Scientist: What is the target, and where does the binder sit?

Colleague: It is an MPN domain-containing protein from Gammaproteobacteria, possibly just one domain of it. The site spans two helices and their neighbouring loops, with both hydrophobic and charged side chains. All structures and effects on binding here are computed predictions, not measurements.

Scientist: The target sequence is: MAFTSTQAARDWLKLKMAGLEREEFIVLYLNQQNQLIAHETLFTGTINSTEVHPREVVKRALYFNAAAVIIAHNHPSGDPTPSQADKTITLRLMQALALVDIHLLDHLVVGGMEIVSFAERGWL

The starting design, a 63-residue minibinder, is: DDWIEILEELKDLIPDLNPAQLRKMLRTLKRLAREENRSSAFREELYEVIREIEEQIYKFEKQ

Predicted starting complex, target first:
């Protein structure tokens, strides 16, 4: 599967995450051509800085030899509005990945069939 | 911007990395250490992490 745009990633994520009953945090690992090389669910449950650890994301991204990542999680409520905790963990992950020259391309929050993109909002 | 905390988390990763991963991380950190707009506290922590990576690489090369 190759992702050549964030729209392709959004469509895939809607299919995967719509209807989930719990919050899941997923990382998409991409090569230099922004093609998906792997994906993982790294955490289930409430997303915050004490539960999502930058070193684990970095470790997995290095394992896959990723050039870039997209992170995503869902809100079972159906409301895709990011929380302050979502914004905080996004910044921390971006900073950690930058230290190993891996680009955080976007954070996508899935609420039902709606998605909020950090990149589209200018938060990245 | 709490870069020092991020560097401490990455330092904990070092024992789990293979030599190729260590060299990739080392290359990036050395480039960052040469940038002029970094605080002295960040540079000190960065050099500590660099030293730990070099020490781990040396351990692999002695075997």
């Amino acid at each position: 599967m190759a992702f050549t745009s964030t729209q392709a990633a959004r469509d895939w994520l809607k299919l995967k995450m719509a209807g989930l009953e719990r919050e899941e945090f997923i990382v998409l690992y991409l090569n230099q051509q922004n093609q998906l090389i792997a994906h993982e669910t790294l955490f289930t449950g409430t997303i915050n800085s004490t539960e999502v650890h930058p070193r684990e994301v970095v470790k997995r991204a290095l394992y896959f030899n990723a050039a870039a990542v997209i992170i995503a999680h869902n809100h079972p409520s159906g409301d895709p509005t990011p929380s302050q905790a979502d914004k905080t963990i996004t910044l921390r992950l971006m900073q950690a990945l930058a230290l190993v020259d891996i680009h955080l391309l976007d954070h996508l929050v899935v609420g039902g069939m709606e998605i909020v993109s950090f990149a589209e909002r200018g938060w990245l | 911007d709490d870069w020092i905390e991020i560097l401490e988390e990455l330092k904990d990763l070092i024992p789990d990395l293979n030599p190729a991963q260590l060299r990739k991380m080392l290359r990036t950190l050395k480039r960052l250490a040469r940038e002029e707009n970094r605080s002295s506290a960040f540079r000190e922590e960065l050099y500590e992490v660099i030293r730990e990576i070099e020490e781990q690489i040396y351990k692999f090369e002695k075997q």

How would you categorise the binder replacement E9W?

Colleague: As strongly affinity-reducing, by prediction. Glu9, in the binder's first helix, packs against target Pro54 and hydrogen-bonds to the backbone of Arg55. With tryptophan there is no reliable pose, perhaps because a bulky ring cannot fill that polar role.

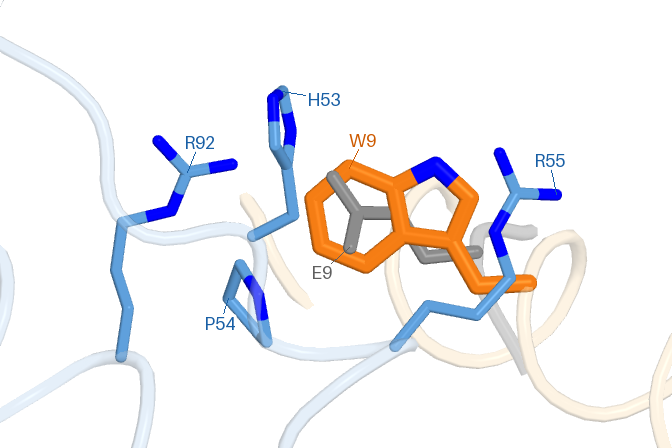
E9W near target Pro54, Arg55 and Arg92, with the old side chain gray, the new one orange and target residues blue. Here and below, any dashes link polar atoms that lie close in one sampled model; the description keeps to bonds found in a majority of the models.

Scientist: Suppose we introduce T28S. What happens to binding?

Colleague: Predicted binding increases, so this becomes the best design so far. Thr28, in the second helix, rests against target Leu99 and Val100, while serine packs only against Val100. Shedding a methyl group may ease crowding, though the contacts alone don't explain the gain.

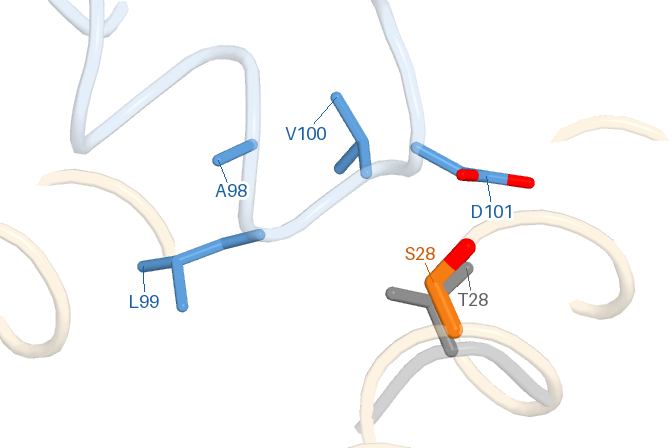
T28S beside target Leu99, Val100 and Asp101.

Scientist: With Ser28 in place, does M25L improve binding, or is it a liability?

Colleague: It's a predicted liability, so Met25 stays. Both side chains lie against target Val100 from the second helix. Flexible methionine may fit better than branched leucine, but the contacts show no difference.

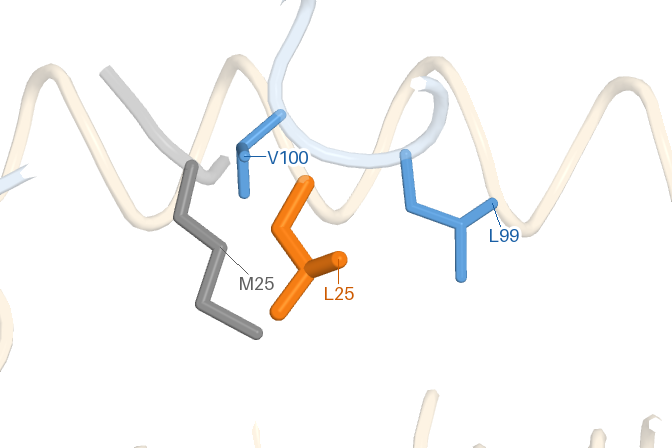
M25L beside target Leu99 and Val100.

Scientist: Would you keep the L17H variant or drop it?

Colleague: Drop it; modelled binding suffers badly. Leu17, in the loop between the first two helices, only grazes target Leu62, yet histidine leaves no dependable pose. The leucine may help hold the binder's own helices in place.

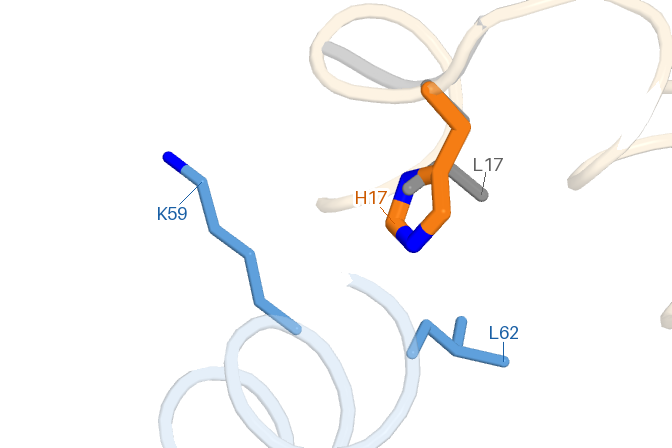
L17H laid onto the earlier design's pose, near target Lys59 and Leu62.

Scientist: How would E9W change engagement with the target now that Ser28 is present?

Colleague: It again weakens predicted engagement sharply. In this design, Glu9 also packs against target Arg55 and forms salt bridges with Arg55 and Arg92. Tryptophan has no charge to offer them, and no convincing pose emerges.

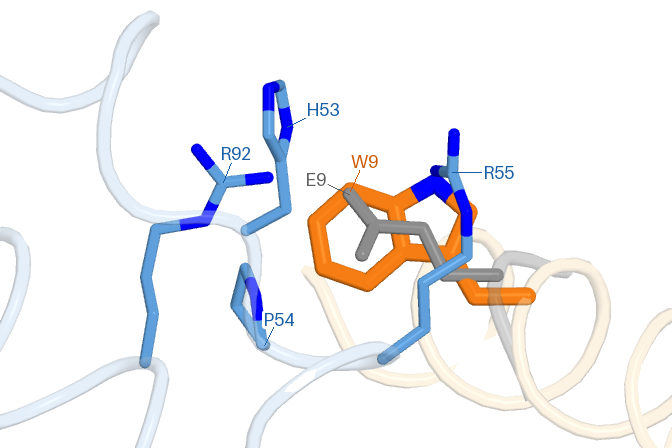
E9W in the Ser28 design, near target Pro54, Arg55 and Arg92.

Scientist: Which category does I6F fall into?

Colleague: Strongly affinity-reducing, according to the prediction. Ile6, on the first helix, nestles against target Arg92, Gln95 and Ala96. Phenylalanine leaves the binder's placement uncertain, suggesting that the space is too tight for a ring.

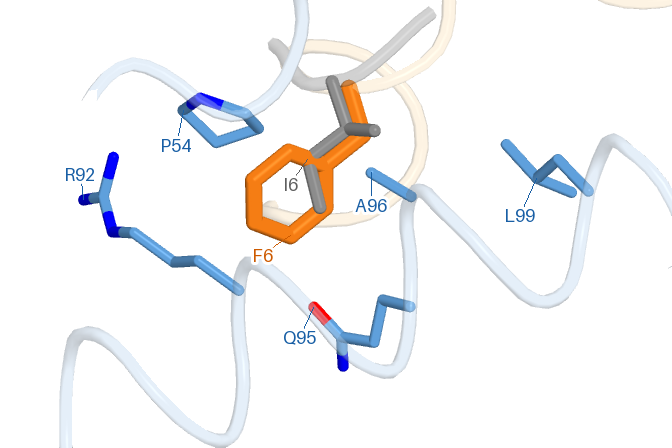
I6F among target Arg92, Gln95, Ala96 and Leu99.

Scientist: What happens to binding if L13I goes in?

Colleague: It is expected to increase, making this the best design so far. Leu13, on the first helix, packs against target Val58 and Lys59, whereas isoleucine meets Arg55 and Lys59. Binder Leu10 also reaches Arg55, and Gln21 and Ser28 gain hydrogen bonds to the backbone of target Leu62 and Leu99, respectively. The different branching may let both helices settle more snugly.

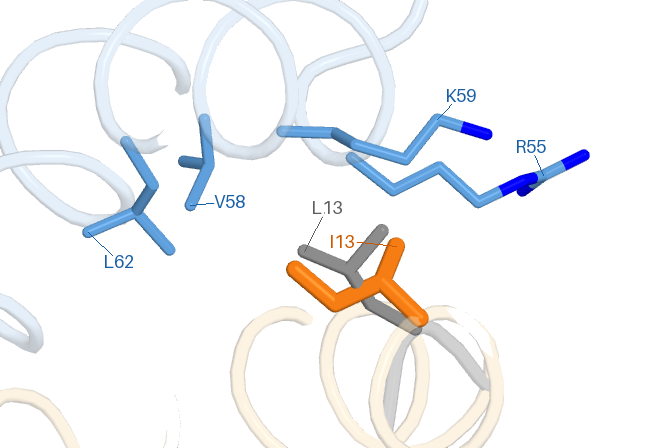
L13I beside target Arg55, Val58 and Lys59.

Scientist: Carrying Ser28 and Ile13 forward, is E9V an improvement or a liability?

Colleague: A serious liability, as modelled. Valine still packs against target Pro54 and Arg55 but gives up the hydrogen bond and both salt bridges. Binder Leu10 also loses Arg55 and Val58, and new contacts from Asp16 and Ser28 don't compensate. Since a small side chain also fares badly, bulk probably isn't tryptophan's only problem.

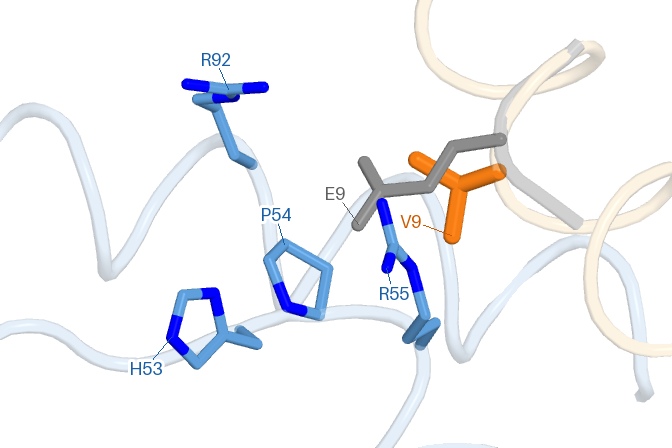
E9V near target Pro54, Arg55 and Arg92.

Scientist: Is the L7V variant one to keep or drop?

Colleague: Drop it; computed binding suffers. Leu7, on the first helix, packs against target Leu99, which the shorter valine scarcely reaches. Neighbouring Ile6 loses its contact with Leu99 too, so this hydrophobic cluster appears to loosen.

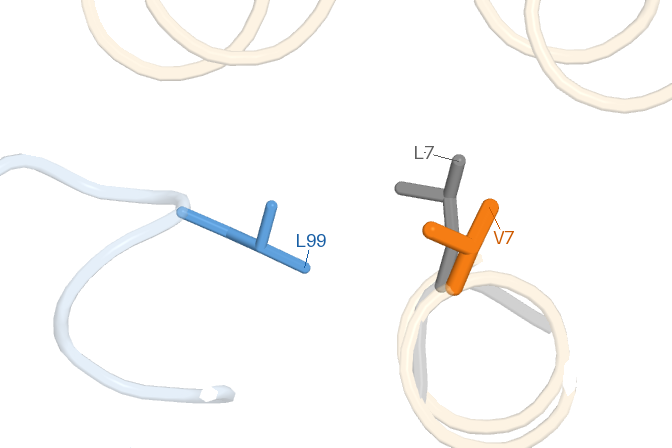
L7V beside target Leu99.

Scientist: How would D16V change the binder's engagement?

Colleague: It greatly weakens modelled engagement. Asp16, at the end of the first helix, forms a salt bridge with target Lys59. Uncharged valine only brushes that lysine, so the lost charge pair is the likely cause.

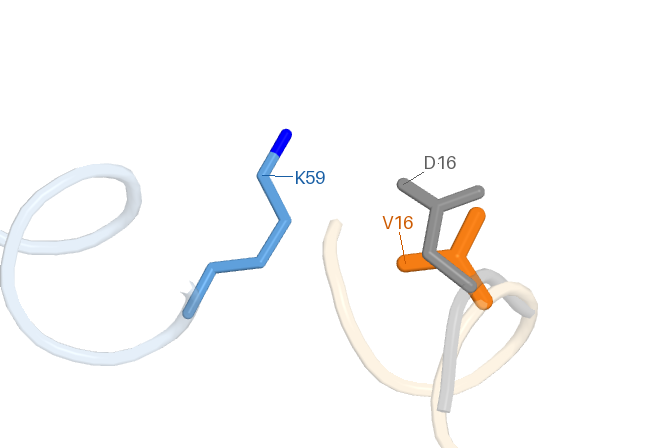
D16V beside target Lys59.

Scientist: How do you classify K24E?

Colleague: As markedly affinity-reducing in the prediction. Lys24, on the second helix, packs against target Leu62. Glutamate loses that contact and only skims Val100 and Asp101, whose like charge may repel it. Binder Asp16 gains packing against Lys59, but Ile13 loses it, and Ile6 slips off Leu99.

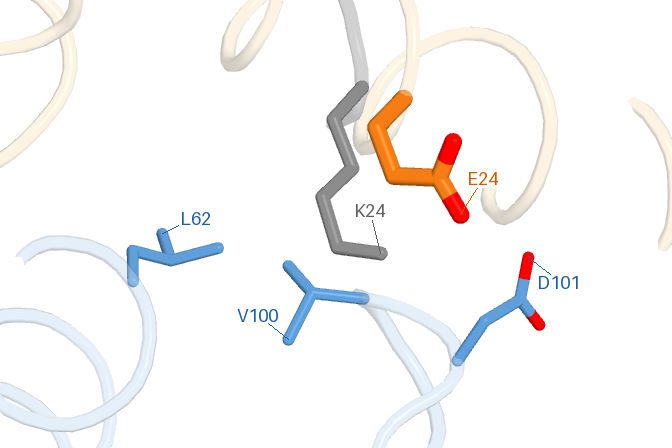
K24E near target Leu62, Val100 and Asp101.

Scientist: Say we introduce L10A. What does binding do?

Colleague: Predicted binding falls steeply. From the middle of the first helix, Leu10 spans target Arg55, Val58 and Leu99, linking the site's two helices. Alanine probably leaves a hollow there, and the binder has no credible pose.

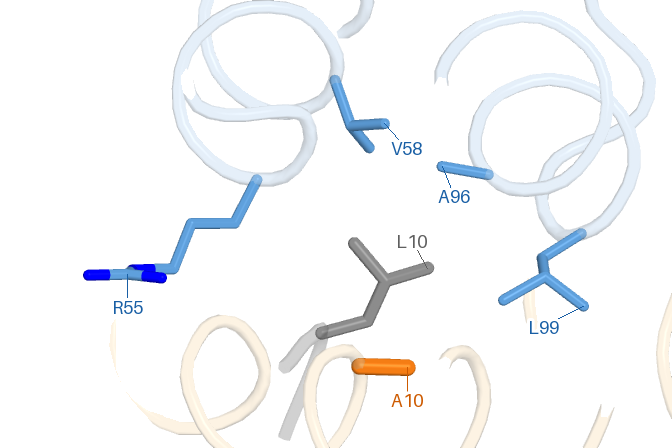
L10A among target Arg55, Val58, Ala96 and Leu99.

Scientist: Does E9Y help binding or hurt it?

Colleague: It is expected to hurt badly, with no trustworthy pose. Tyrosine can hydrogen-bond, but cannot replace the salt bridges to target Arg55 and Arg92. Like tryptophan and valine, it lacks the negative charge this position seems to need.

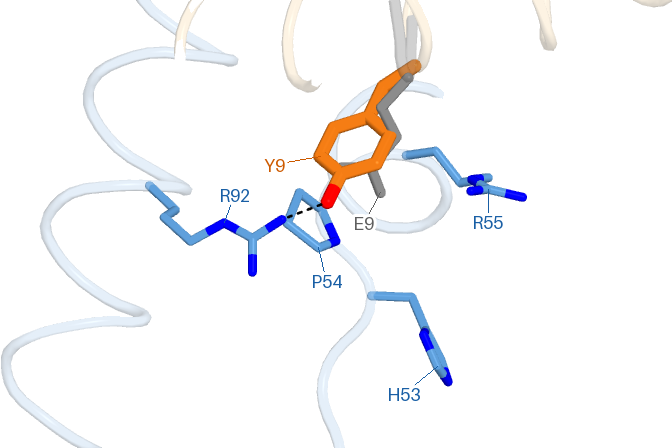
E9Y near target Pro54, Arg55 and Arg92.

Scientist: Would you keep or drop L7H?

Colleague: Drop it; predicted binding suffers severely. A polar ring replaces the leucine that packs against target Leu99, and the pose becomes unreliable. Taken with valine, this suggests the position needs both reach and hydrophobicity.

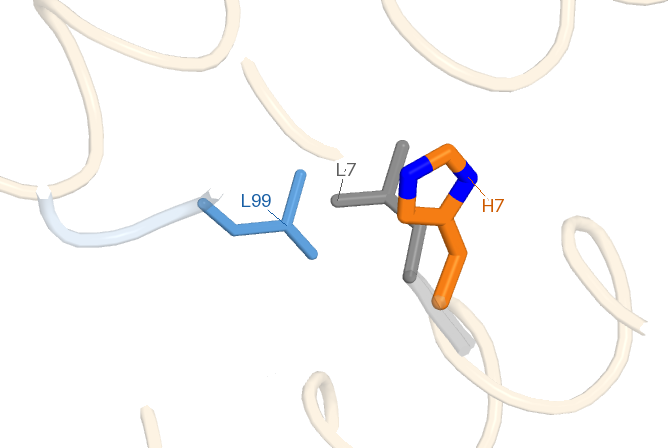
L7H beside target Leu99.

Scientist: What would D1E do to engagement?

Colleague: It leaves computed engagement about the same, so Asp1 stays. At the binder's tip, aspartate hardly touches target Leu91 and Gln95, and glutamate makes no lasting contact. Binder Gln21 loses its hydrogen bond to Leu62, at no evident cost.

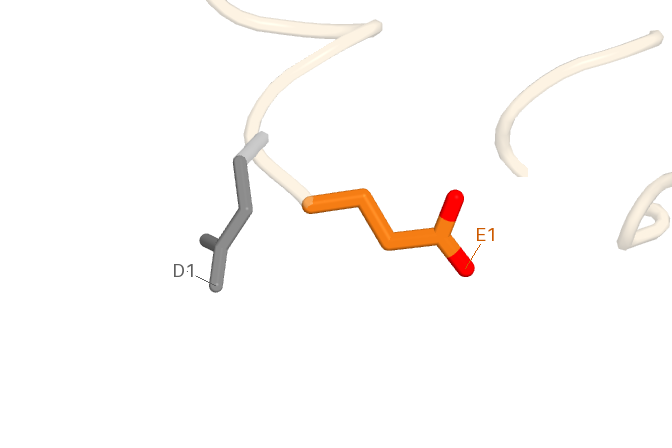
D1E, with the old binder laid onto the new pose and no target residue close enough to draw.

Scientist: How would you categorise R31Y?

Colleague: As strongly affinity-reducing, in the model. Arg31, on the second helix, forms a salt bridge with Asp101 in a target loop. Tyrosine holds no steady contact with the target, so the positive charge probably matters.

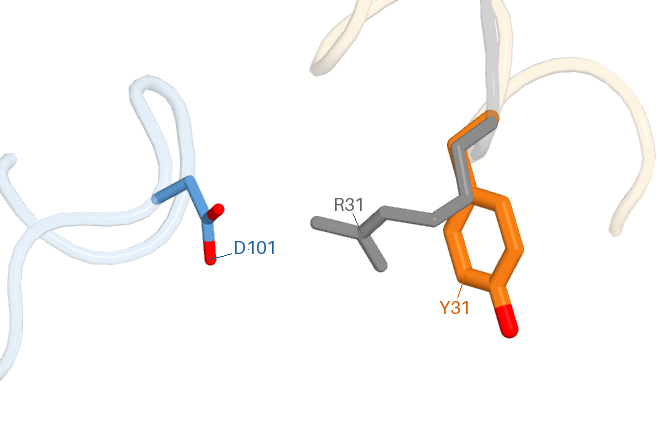
R31Y near target Asp101.

Scientist: And if we introduce A20R, what happens to binding?

Colleague: Predicted binding increases, and this becomes the best design so far. Ala20, near the start of the second helix, has no stable target contact. Arginine hydrogen-bonds to the backbone of target Leu62, and both packs against and hydrogen-bonds to Asn65. Binder Lys24 also picks up target Ile102. The long, polar side chain seems to extend the interface beyond alanine's reach.

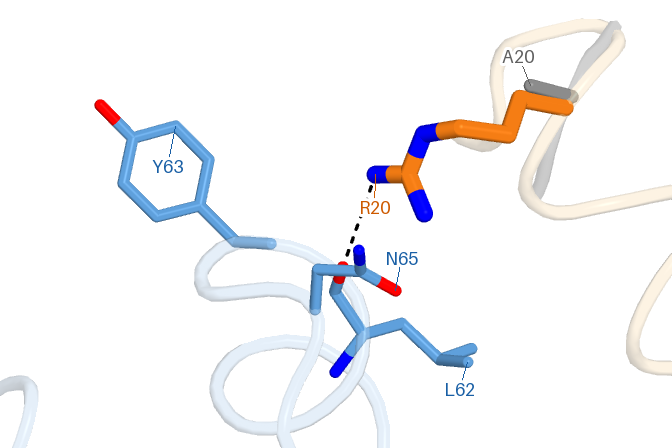
A20R near target Leu62, Tyr63 and Asn65.

Scientist: With Arg20 added, is D2E an improvement or a liability?

Colleague: Neither; it's about neutral by prediction, and Asp2 stays. At the start of the first helix, aspartate grazes target Gln95. Glutamate also brushes Leu91 and Arg92, apparently too lightly to matter.

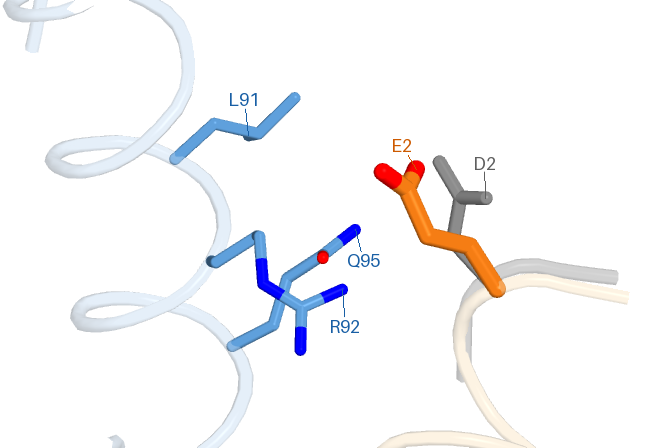
D2E near target Leu91, Arg92 and Gln95.

Scientist: Would you keep the Q21R variant?

Colleague: Drop it; modelled binding suffers greatly. Gln21, on the second helix, packs against target Leu62 and hydrogen-bonds to its backbone. Arginine keeps the packing but bonds to the backbone of Val100 instead. Binder Leu17 gains Val100, while Leu7 loses Leu99, Leu10 loses Arg55, and Glu9 loses its salt bridge to Arg92. The longer side chain may pull the first helix out of place.

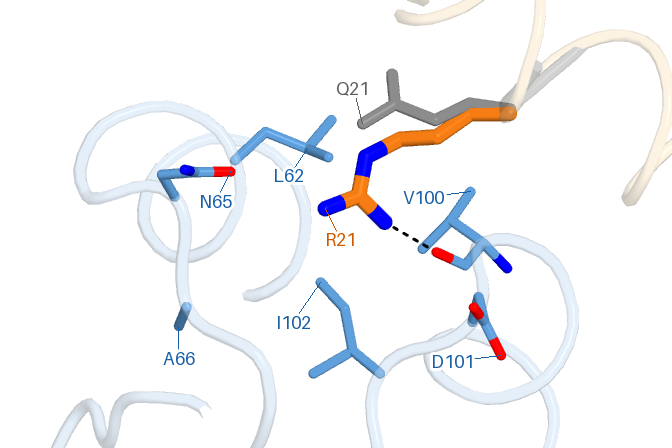
Q21R near target Leu62 and Val100, with the old binder laid onto the new pose.

Scientist: So which design is best overall?

Colleague: The one with T28S+L13I+A20R. It is predicted to bind far better than the starting design, with a confidently modelled interface. Its sequence is: DDWIEILEELKDIIPDLNPRQLRKMLRSLKRLAREENRSSAFREELYEVIREIEEQIYKFEKQ

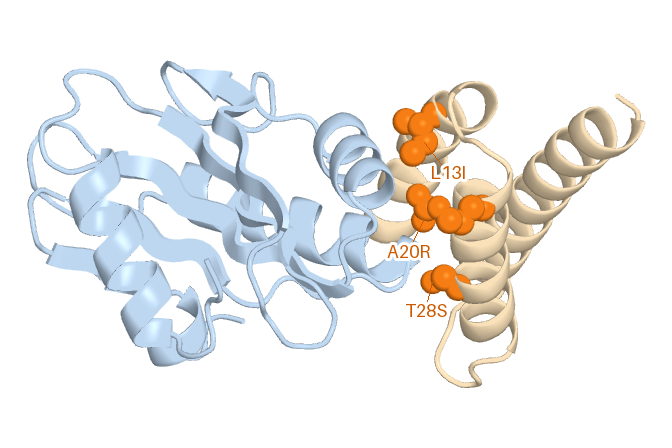
The final complex, with the target pale blue, the binder pale orange and the side chains that differ from the start as orange spheres.

Scientist: What does this target want from a binder?

Colleague: The predictions favor a closely fitted hydrophobic core. Binder Ile6, Leu7 and Leu10 gather around target Leu99, supported by Trp3, Leu29 and Leu32. Isoleucine suits position 13 against Arg55 and Lys59, and leucine suits 17 beside Leu62. Against Val100, methionine is preferred at 25 and a small serine at 28.

Around that core, they favor matched charges: binder Glu9 with target Arg55 and Arg92, Asp16 with Lys59, and Arg31 with Asp101. Near target Leu62, they favor Lys24 for packing, and Arg20 and Gln21 for hydrogen bonds. Positions 1 and 2 accept either acidic residue.

The changes to avoid, on these predictions, are removing those paired charges, shortening Leu7 or Leu10, placing a ring at 6, 7 or 17, and putting arginine at 21 or glutamate at 24.